# Editing a nanobody against thioredoxin-dependent peroxiredoxin

Target, thioredoxin-dependent peroxiredoxin: MAKEPKNVTSFTAYPAPDFVLPSSVGGETSSAALKGSWFVLFFYPTDNTPTCTQEACDFSAALPEFEKLGVKLFGISKDSLKDHEKFIQKYGLRMPLLSDVDTSTINAFGSWTEKKLYGRAYMGTDRSTFIVDARGYVRQVWHKVKVKGHIQDVLESLRHLLKT

Starting nanobody, numbered sequentially like the target: QVQLQESGGGLVQPGGSLRLSCSASGSVFNIPIMGWYRQALGKQRELVANISSSGIIYYIDSVKGRFTISRDNAKNMVYLQMNSLKPEDTAVYFCNAMQRPSPTSPYLTPYWGQGTQVTVSS

In silico complex, binder last:
């Protein structure tokens, strides 16, 4: 039985949701101001948890590769700006972290989903990553991200998309 | 370019004190985060403490209550007062600044000093 790559050859681009969110580096980041630039958004559940920390550190270490491609990078979670500032200080994170306390942007991207813990259902952030092009269209998405190898998958997808 | 110069390292007995200083010069723009990392022989560089321009401070657990970080924003200086020093504090201490490459950049770029040796031995 042959395995084919998923989400590579059949992805249909769609307009990214608009957003305006407070940024860890001051002020706000808006989808409107990002028009003209390719960017990656990674959504994660919570600052300072082991898996989210590894993901954020992996993205931060790869920031030179994103800069080389001319692609901007942002993390998003429901944590406060104060929580983001502490997270950045503790781990030396280089990319901005956006604060979505009311989860409206997480939900608009389809990343606010039902989860289960010990059989109890609750709403939480799906670990996800979006590539958005300079026109504001989503060109690739990962849901239920497994952190191992993810940064290389994102960079590989970006290199392909930017050449075509 | 941000250039960092450390001073204040040396040899001290256990229980002693040292004060590290670091000045930032060059293309400085209200440095968001300044701090100290250390690297012991055979180990990876680790954060010790940092302080934001607004005064938010972080310490690693092993130095809490013994080390005090402070900064002078007007002079672009950061200081580390190290009290109750232990042999396990022996390391090269590096000044760090997390600075935007330009006022409009969304990213932080880490800048490093050359390091100053702290040796705690009986």
């Amino acid at each position: 039985m042959a395995k084919e790559p998923k989400n590579v050859t059949s992805f249909t681009a769609y307009p990214a949701p608009d957003f305006v969110l407070p940024s860890s580096v001051g002020g706000e980041t808006s989808s409107a101001a990002l028009k003209g630039s390719w960017f990656v958004l990674f959504f994660y559940p919570t600052d300072n948890t082991p898996t989210c920390t590894q993901e954020a550190c992996d993205f931060s270490a790869a920031l030179p590769e994103f800069e080389k491609l001319g692609v901007k990078l942002f993390g998003i979670s429901k944590d406060s700006l104060k929580d983001h500032e502490k997270f950045i200080q503790k781990y030396g994170l280089r990319m901005p972290l956006l604060s979505d306390v009311d989860t409206s942007t997480i939900n608009a991207f389809g990343s606010w989903t039902e989860k289960k813990l010990y059989g109890r259902a609750y709403m939480g952030t799906d670990r996800s990553t979006f590539i958005v092009d300079a026109r504001g269209y989503v060109r690739q998405v990962w849901h239920k991200v497994k952190v191992k190898g993810h940064i290389q998958d994102v960079l590989e997808s970006l290199r392909h998309l930017l050449k075509t | 370019q941000v250039q960092l110069q450390e001073s204040g390292g040396g040899l001290v007995q256990p229980g002693g004190s040292l004060r590290l200083s670091c000045s930032a010069s060059g293309s400085v723009f209200n440095i968001p985060i300044m701090g100290w990392y250390r690297q012991a022989l055979g180990k990876q560089r680790e954060l010790v403490a940092n302080i934001s321009s607004s005064g938010i401070i972080y310490y690693i657990d092993s130095v809490k209550g013994r080390f005090t970080i402070s900064r002078d924003n007007a002079k672009n200086m950061v200081y580390l007062q190290m009290n109750s020093l232990k042999p396990e504090d022996t390391a090269v201490y590096f000044c760090n600044a997390m600075q935007r490459p330009s006022p409009t950049s969304p990213y932080l770029t880490p800048y490093w000093g050359q390091g100053t040796q702290v040796t705690v031995s009986s």

All structures and binding effects described here were computed, not measured.

## Y58F and T109A

The first design paired Y58F in CDR2 with T109A in CDR3, and its predicted affinity was lower than that of the starting nanobody. Phe58 still lay against target Lys90, and Ala109, like the threonine, only grazed target Arg94. Each edit removed a hydroxyl, but the contacts did not show which mattered.

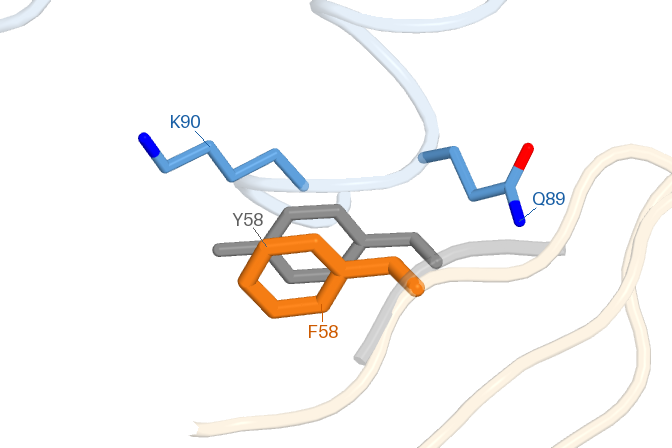
Y58F beside target Gln89 and Lys90, with the old side chain in gray, the new one in orange and target residues in blue. Dashes in these pictures mark polar contacts in a single prediction; the text follows the consensus of the predictions, so the two can differ.

## I51L

I51L, in CDR2, was predicted to boost binding and was carried forward. Neither isomer did more than brush target Gln89, but over in CDR3, binder Thr109 gained a hydrogen bond to target Arg94. The effect was probably indirect, perhaps a change in how the nanobody settled onto the target.

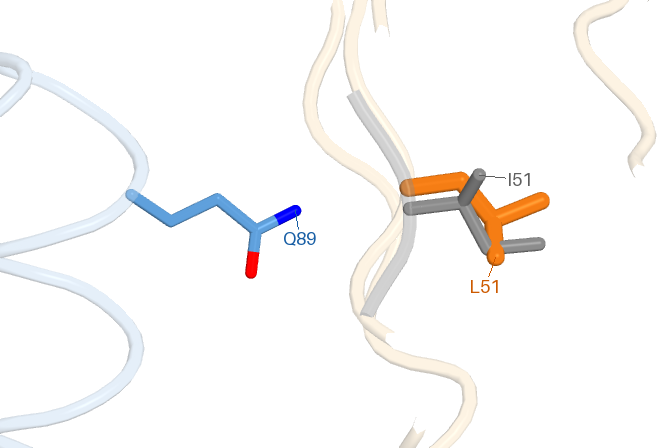
I51L near target Gln89.

## Y58A

With Y58A, the design underperformed the best design so far by a wide margin in silico. Tyr58 had rested against target Lys90, and the alanine variant could not be placed reliably. An aromatic ring offers a broad face to lysine's long side chain, which a methyl group presumably could not replace.

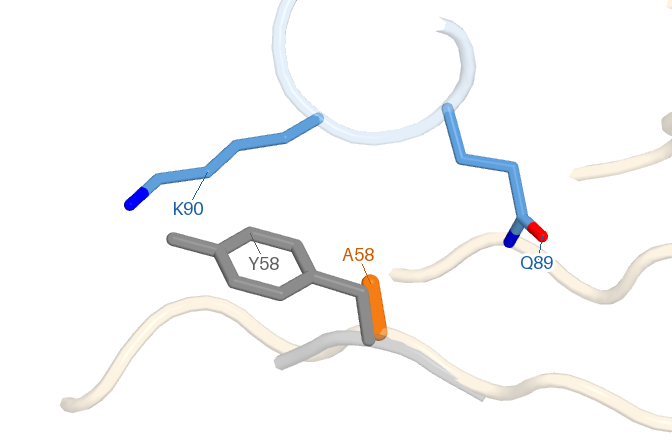
Y58A with target Gln89 and Lys90.

## I33S and Y107S

Combining I33S in CDR1 with Y107S in CDR3 gave a large predicted loss, and no dependable binding mode emerged. Ile33 had leaned on target Gln89. Tyr107 had nestled among target Leu63, Glu67, Met95 and Pro96 while hydrogen bonding to the backbone of Leu73. Serine was likely too short for either job, though the edits could not be judged separately.

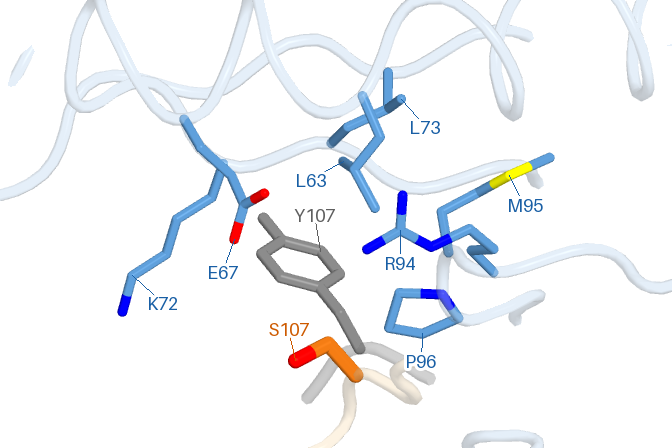
Y107S laid onto the earlier design's pose, among target Leu63, Glu67, Lys72, Leu73, Arg94, Met95 and Pro96.

## I56V and I57F

The neighboring CDR2 edits I56V and I57F left predicted affinity essentially unchanged and were not kept. Ile56 had lain along a target helix, touching Lys82, Glu85 and Gln89. The shorter valine gave up Lys82 but kept the others, including its backbone hydrogen bond to Gln89. Position 57 stayed peripheral, and binder Thr109 lost its hydrogen bond without evident net cost.

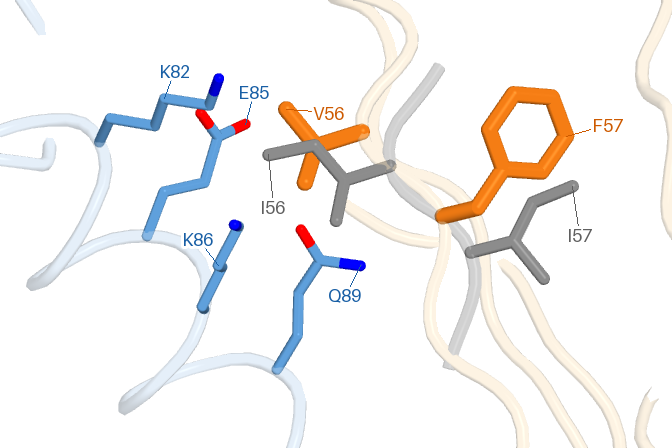
I56V and I57F beside target Lys82, Glu85, Lys86 and Gln89.

## M98R

M98R, in CDR3, was computed to be strongly unfavorable. Arginine still met target Gly92, as methionine had, but target Gln89 lost a hydrogen bond from binder Asn50 and its packing with binder Ile56. Binder Pro110 also left target Arg94. A longer, charged side chain against this loop may have pushed the surrounding interface out of register.

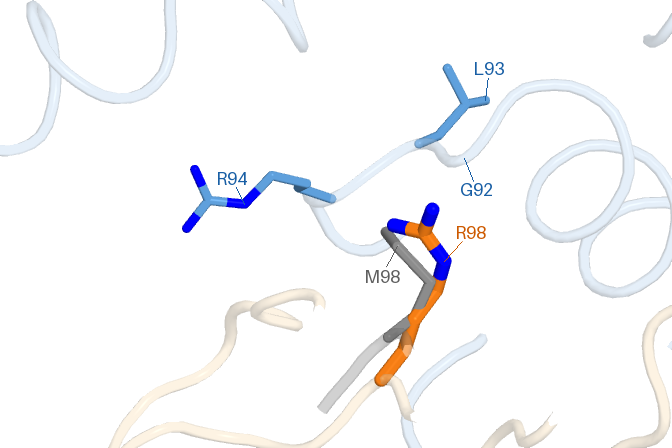
M98R against target Gly92, Leu93 and Arg94.

## N50Q

Predicted affinity was far lower with N50Q in CDR2. Asn50 had hydrogen bonded to both the side chain and the backbone of target Gln89, whereas the glutamine design had no well-defined position on the target. Glutamine carries the same amide one methylene further out, so this site appears to demand the right reach as well as the right chemistry.

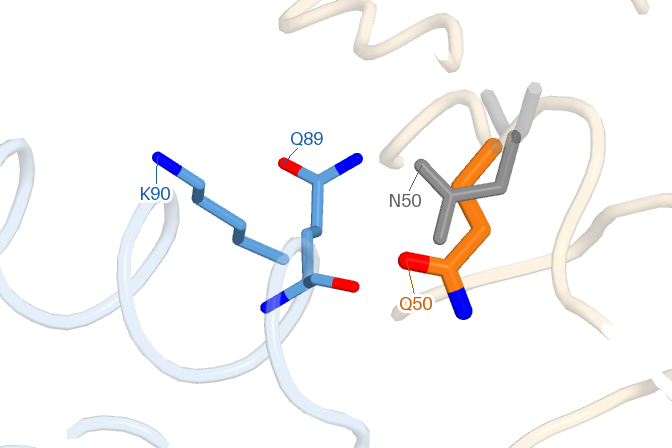
N50Q with target Gln89 and Lys90.

## P110E

The CDR3 edit P110E was predicted to diminish binding sharply. Proline had sat against target Arg94, and glutamate, despite its complementary charge, found no lasting partner. Binder Thr109 lost its bond to Arg94, and framework Leu47 came away from target Lys90. The proline ring probably supplied both a packing surface and a restraint on the loop.

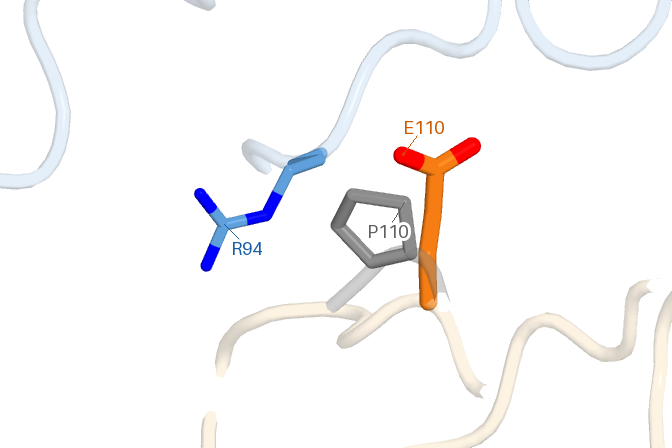
P110E near target Arg94.

## N50Y and L108R

N50Y together with L108R in CDR3 underperformed badly in silico, leaving the complex without a trustworthy model. Asn50 had gripped target Gln89, and the backbone of Leu108 had hydrogen bonded to target Arg94. Tyrosine may have been too bulky for the first site, and arginine would bring like charge near the second. Either could have been responsible.

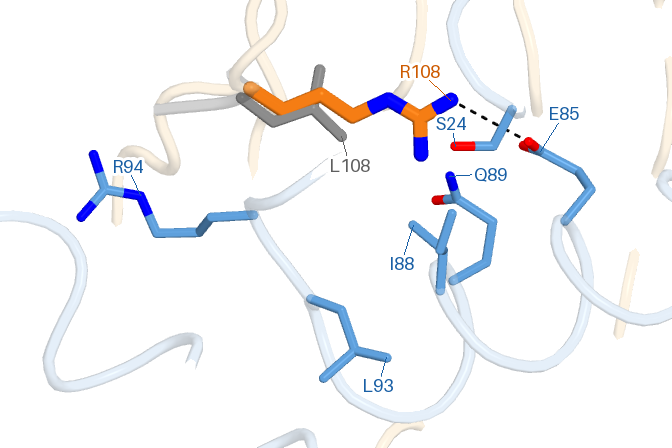
L108R among target Ser24, Glu85, Ile88, Gln89, Leu93 and Arg94.

## N50E and L108F

At the same positions, N50E and L108F also produced a large predicted loss. The binding mode was again uncertain. Glutamate has glutamine's extra length and cannot donate a side-chain hydrogen bond to target Gln89. Phenylalanine could in principle keep the backbone pairing with target Arg94, but its own effect was obscured by the edit at position 50.

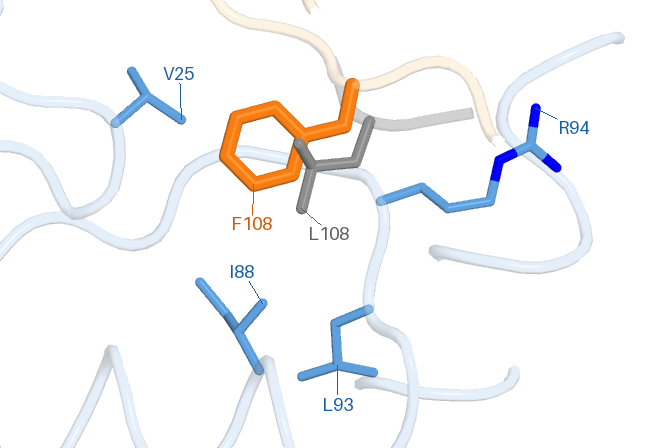
L108F with target Val25, Ile88, Leu93 and Arg94.

## I56R and Y107G

The pair I56R and Y107G was computed to be highly unfavorable. Arg56 formed a salt bridge with target Glu85, but sat close to the like charges of target Lys82 and Lys86. Gly107 abandoned the tyrosine's pocket and only skimmed target Arg94 and Pro96. Binder Pro106 found target Phe74, while binder Met98 and Thr109 lost their holds on the target. The emptied pocket and charge repulsion were both plausible causes.

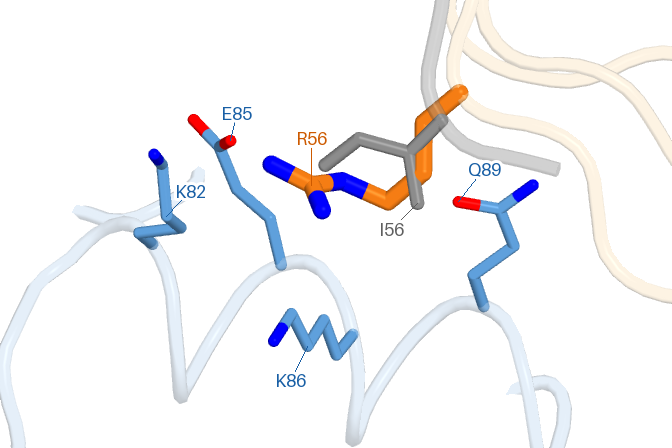
I56R beside target Lys82, Glu85, Lys86 and Gln89.

## L51Y and I56R

When I56R was combined with L51Y, predicted affinity stayed about level, and neither edit was retained. Arg56 now lay against target Lys86 and Gln89, keeping the backbone hydrogen bond without the salt bridge or close repulsion. Tyr51 remained marginal. Binder Arg100 gained contact with target Val25, while binder Leu47 and Thr109 lost theirs with Lys90 and Arg94. Arginine could thus be accommodated, which suggests that Y107G drove the preceding loss.

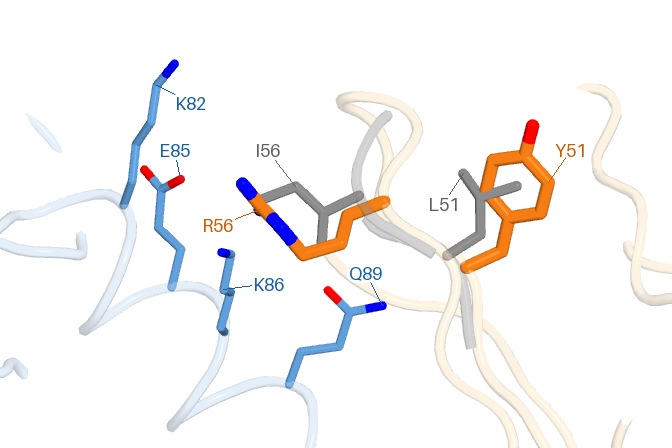
I56R and L51Y with target Lys82, Glu85, Lys86 and Gln89.

## N50L and Y58D

A steep predicted loss followed the CDR2 edits N50L and Y58D, and the nanobody could not be positioned with any certainty. Leucine is close to asparagine in size but has no polar group for target Gln89, and aspartate removed the ring that had covered target Lys90. Adjacent holds on the same helix were probably weakened at once.

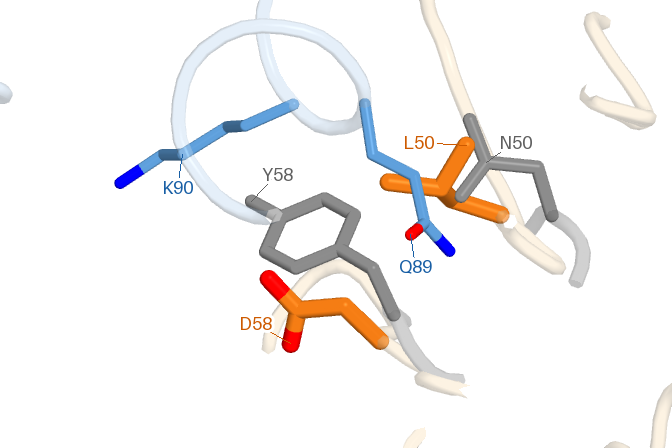
N50L and Y58D laid onto the earlier design's pose, near target Gln89 and Lys90.

## Y58D

On its own, Y58D underperformed in silico, though less severely, implying that N50L had added to the damage. Asp58 made only glancing contact with target Gln89 and Lys90, and binder Leu47 and Thr109 lost their target contacts. Opposite charge apparently did not substitute for aromatic packing on the lysine. The contacts did not explain why aspartate fared better than alanine.

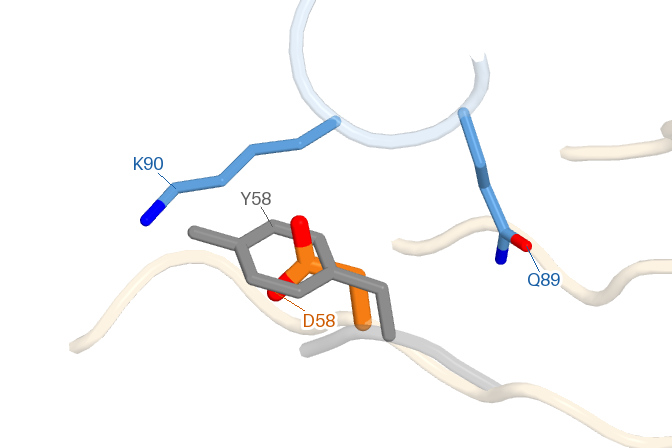
Y58D near target Gln89 and Lys90.

## P32F and T104N

P32F in CDR1 with T104N in CDR3 gave a predicted gain, and this became the best design so far. Pro32 had made no consistent contact, whereas Phe32 reached target Val25. Binder Leu108 joined it there, and binder Ile33 picked up target Ile88, although Thr109 lost its hydrogen bond. Position 104 stayed off the target. Added hydrophobic packing is the likely explanation, but Phe32 was never tried alone.

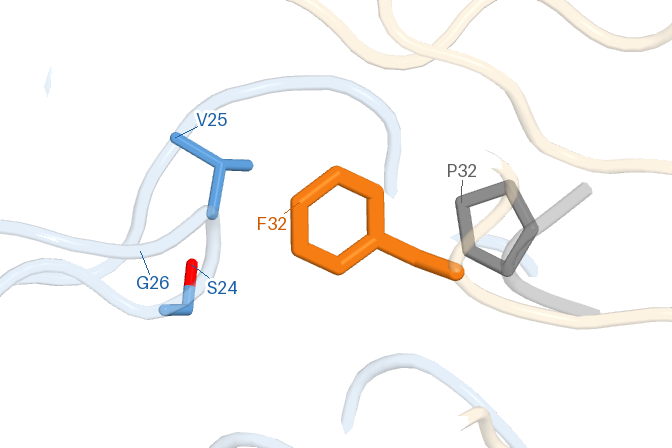
P32F beside target Ser24, Val25 and Gly26.

## L51F and S53R

With L51F and S53R in CDR2, the design outperformed the best design so far in silico, and both edits were kept. Phe51 still only brushed target Gln89, and Arg53, replacing a serine with no stable contact, just reached target Glu85. The clearer changes were nearby: the backbone of binder Ser54 hydrogen bonded to Glu85, and binder Tyr58 extended its packing to Gln89. Together the edits may have seated CDR2 more snugly on the helix.

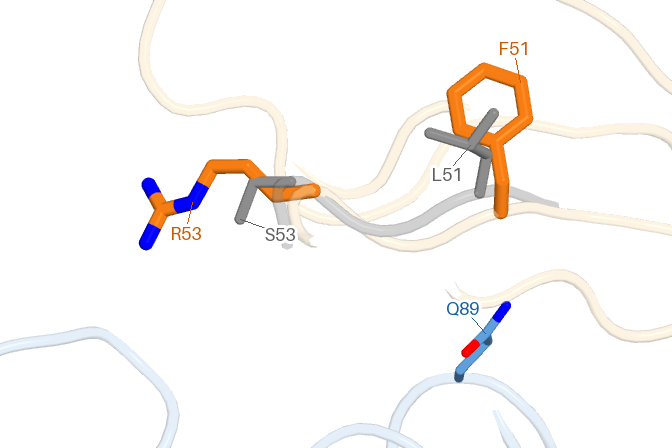
L51F and S53R near target Gln89.

## N50G and P106K

N50G plus P106K in CDR3 was predicted to diminish binding greatly. Gly50 lost asparagine's hydrogen bonds to target Gln89, and binder Ser54 lost its backbone bond to target Glu85. Pro106 had been stacked against target Pro96, whereas lysine made only loose contacts there and with target Val25, Lys72 and Arg94. The missing amide fits the earlier results at position 50, but a positive charge near basic residues may also have hurt.

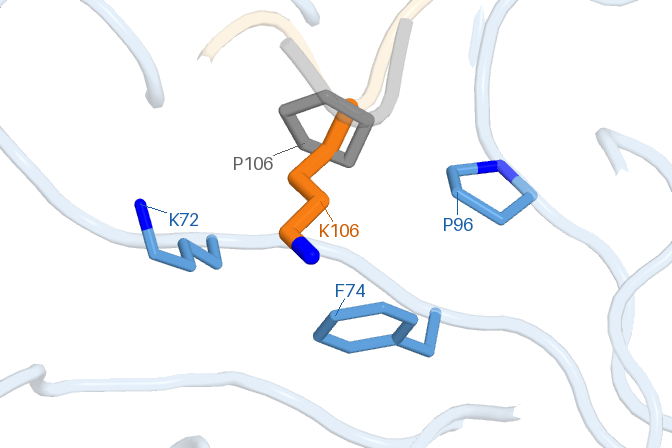
P106K among target Lys72, Phe74 and Pro96.

## I33Q

The CDR1 edit I33Q was computed to be roughly neutral and was not adopted. Isoleucine had touched target Ile88 and Gln89; glutamine kept only Ile88 but hydrogen bonded to its backbone. Binder Ser52 and Arg53 gained contacts with the helix, while binder Arg100 lost its packing against target Val25. These exchanges seem to have balanced out.

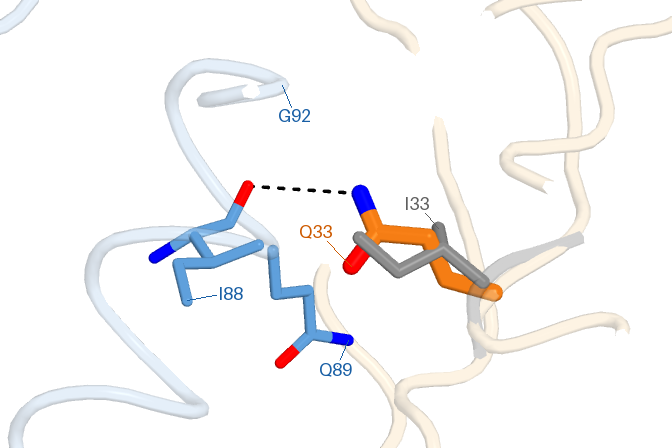
I33Q with target Ile88, Gln89 and Gly92.

## The final design

The best design overall carried P32F, I51F (by way of leucine), S53R and T104N. Its predicted affinity was far higher than the starting nanobody's, and its interface was modelled with confidence.

Final sequence: QVQLQESGGGLVQPGGSLRLSCSASGSVFNIFIMGWYRQALGKQRELVANFSRSGIIYYIDSVKGRFTISRDNAKNMVYLQMNSLKPEDTAVYFCNAMQRPSPNSPYLTPYWGQGTQVTVSS

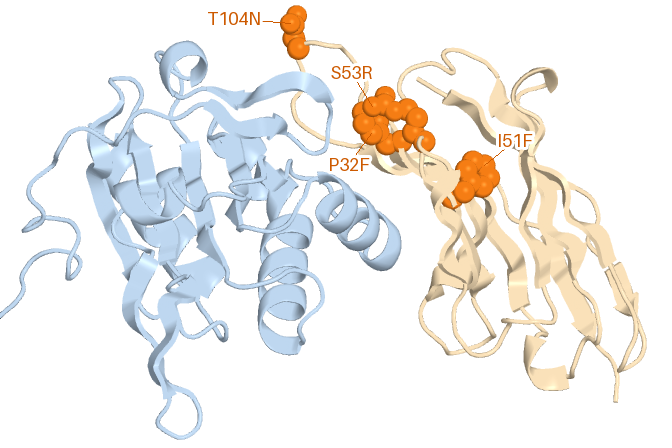
The whole final complex, with the target in pale blue, the binder in pale orange and side chains that differ from the start as orange spheres.

## What this target wants from a binder

On the target helix spanning Lys82 to Lys90, the predictions favor a short amide, Asn50, to hydrogen bond with Gln89, and an aromatic Tyr58 over Lys90. Every design that replaced Asn50 showed a large predicted loss. Binder Ser52 and Ser54 supply hydrogen bonds to target Glu85. Binder positions 33, 51 and 56 appear more tolerant, and the best design had Phe51 and Arg53 at the edge of this site.

In CDR3, the predictions favor a large aromatic, Tyr107, between target Leu63 and Pro96, uncharged Met98 against target Gly92, and Pro110 against target Arg94, with the Leu108 backbone pairing alongside. Hydrophobic cover for target Val25, from binder Phe32 and Leu108, also accompanied a predicted gain.

The predictions argue against shrinking either tyrosine, changing the length or polarity of Asn50, or replacing a close packing contact with a charge, even one that looks complementary. The favorable designs left these central contacts intact and changed residues around them.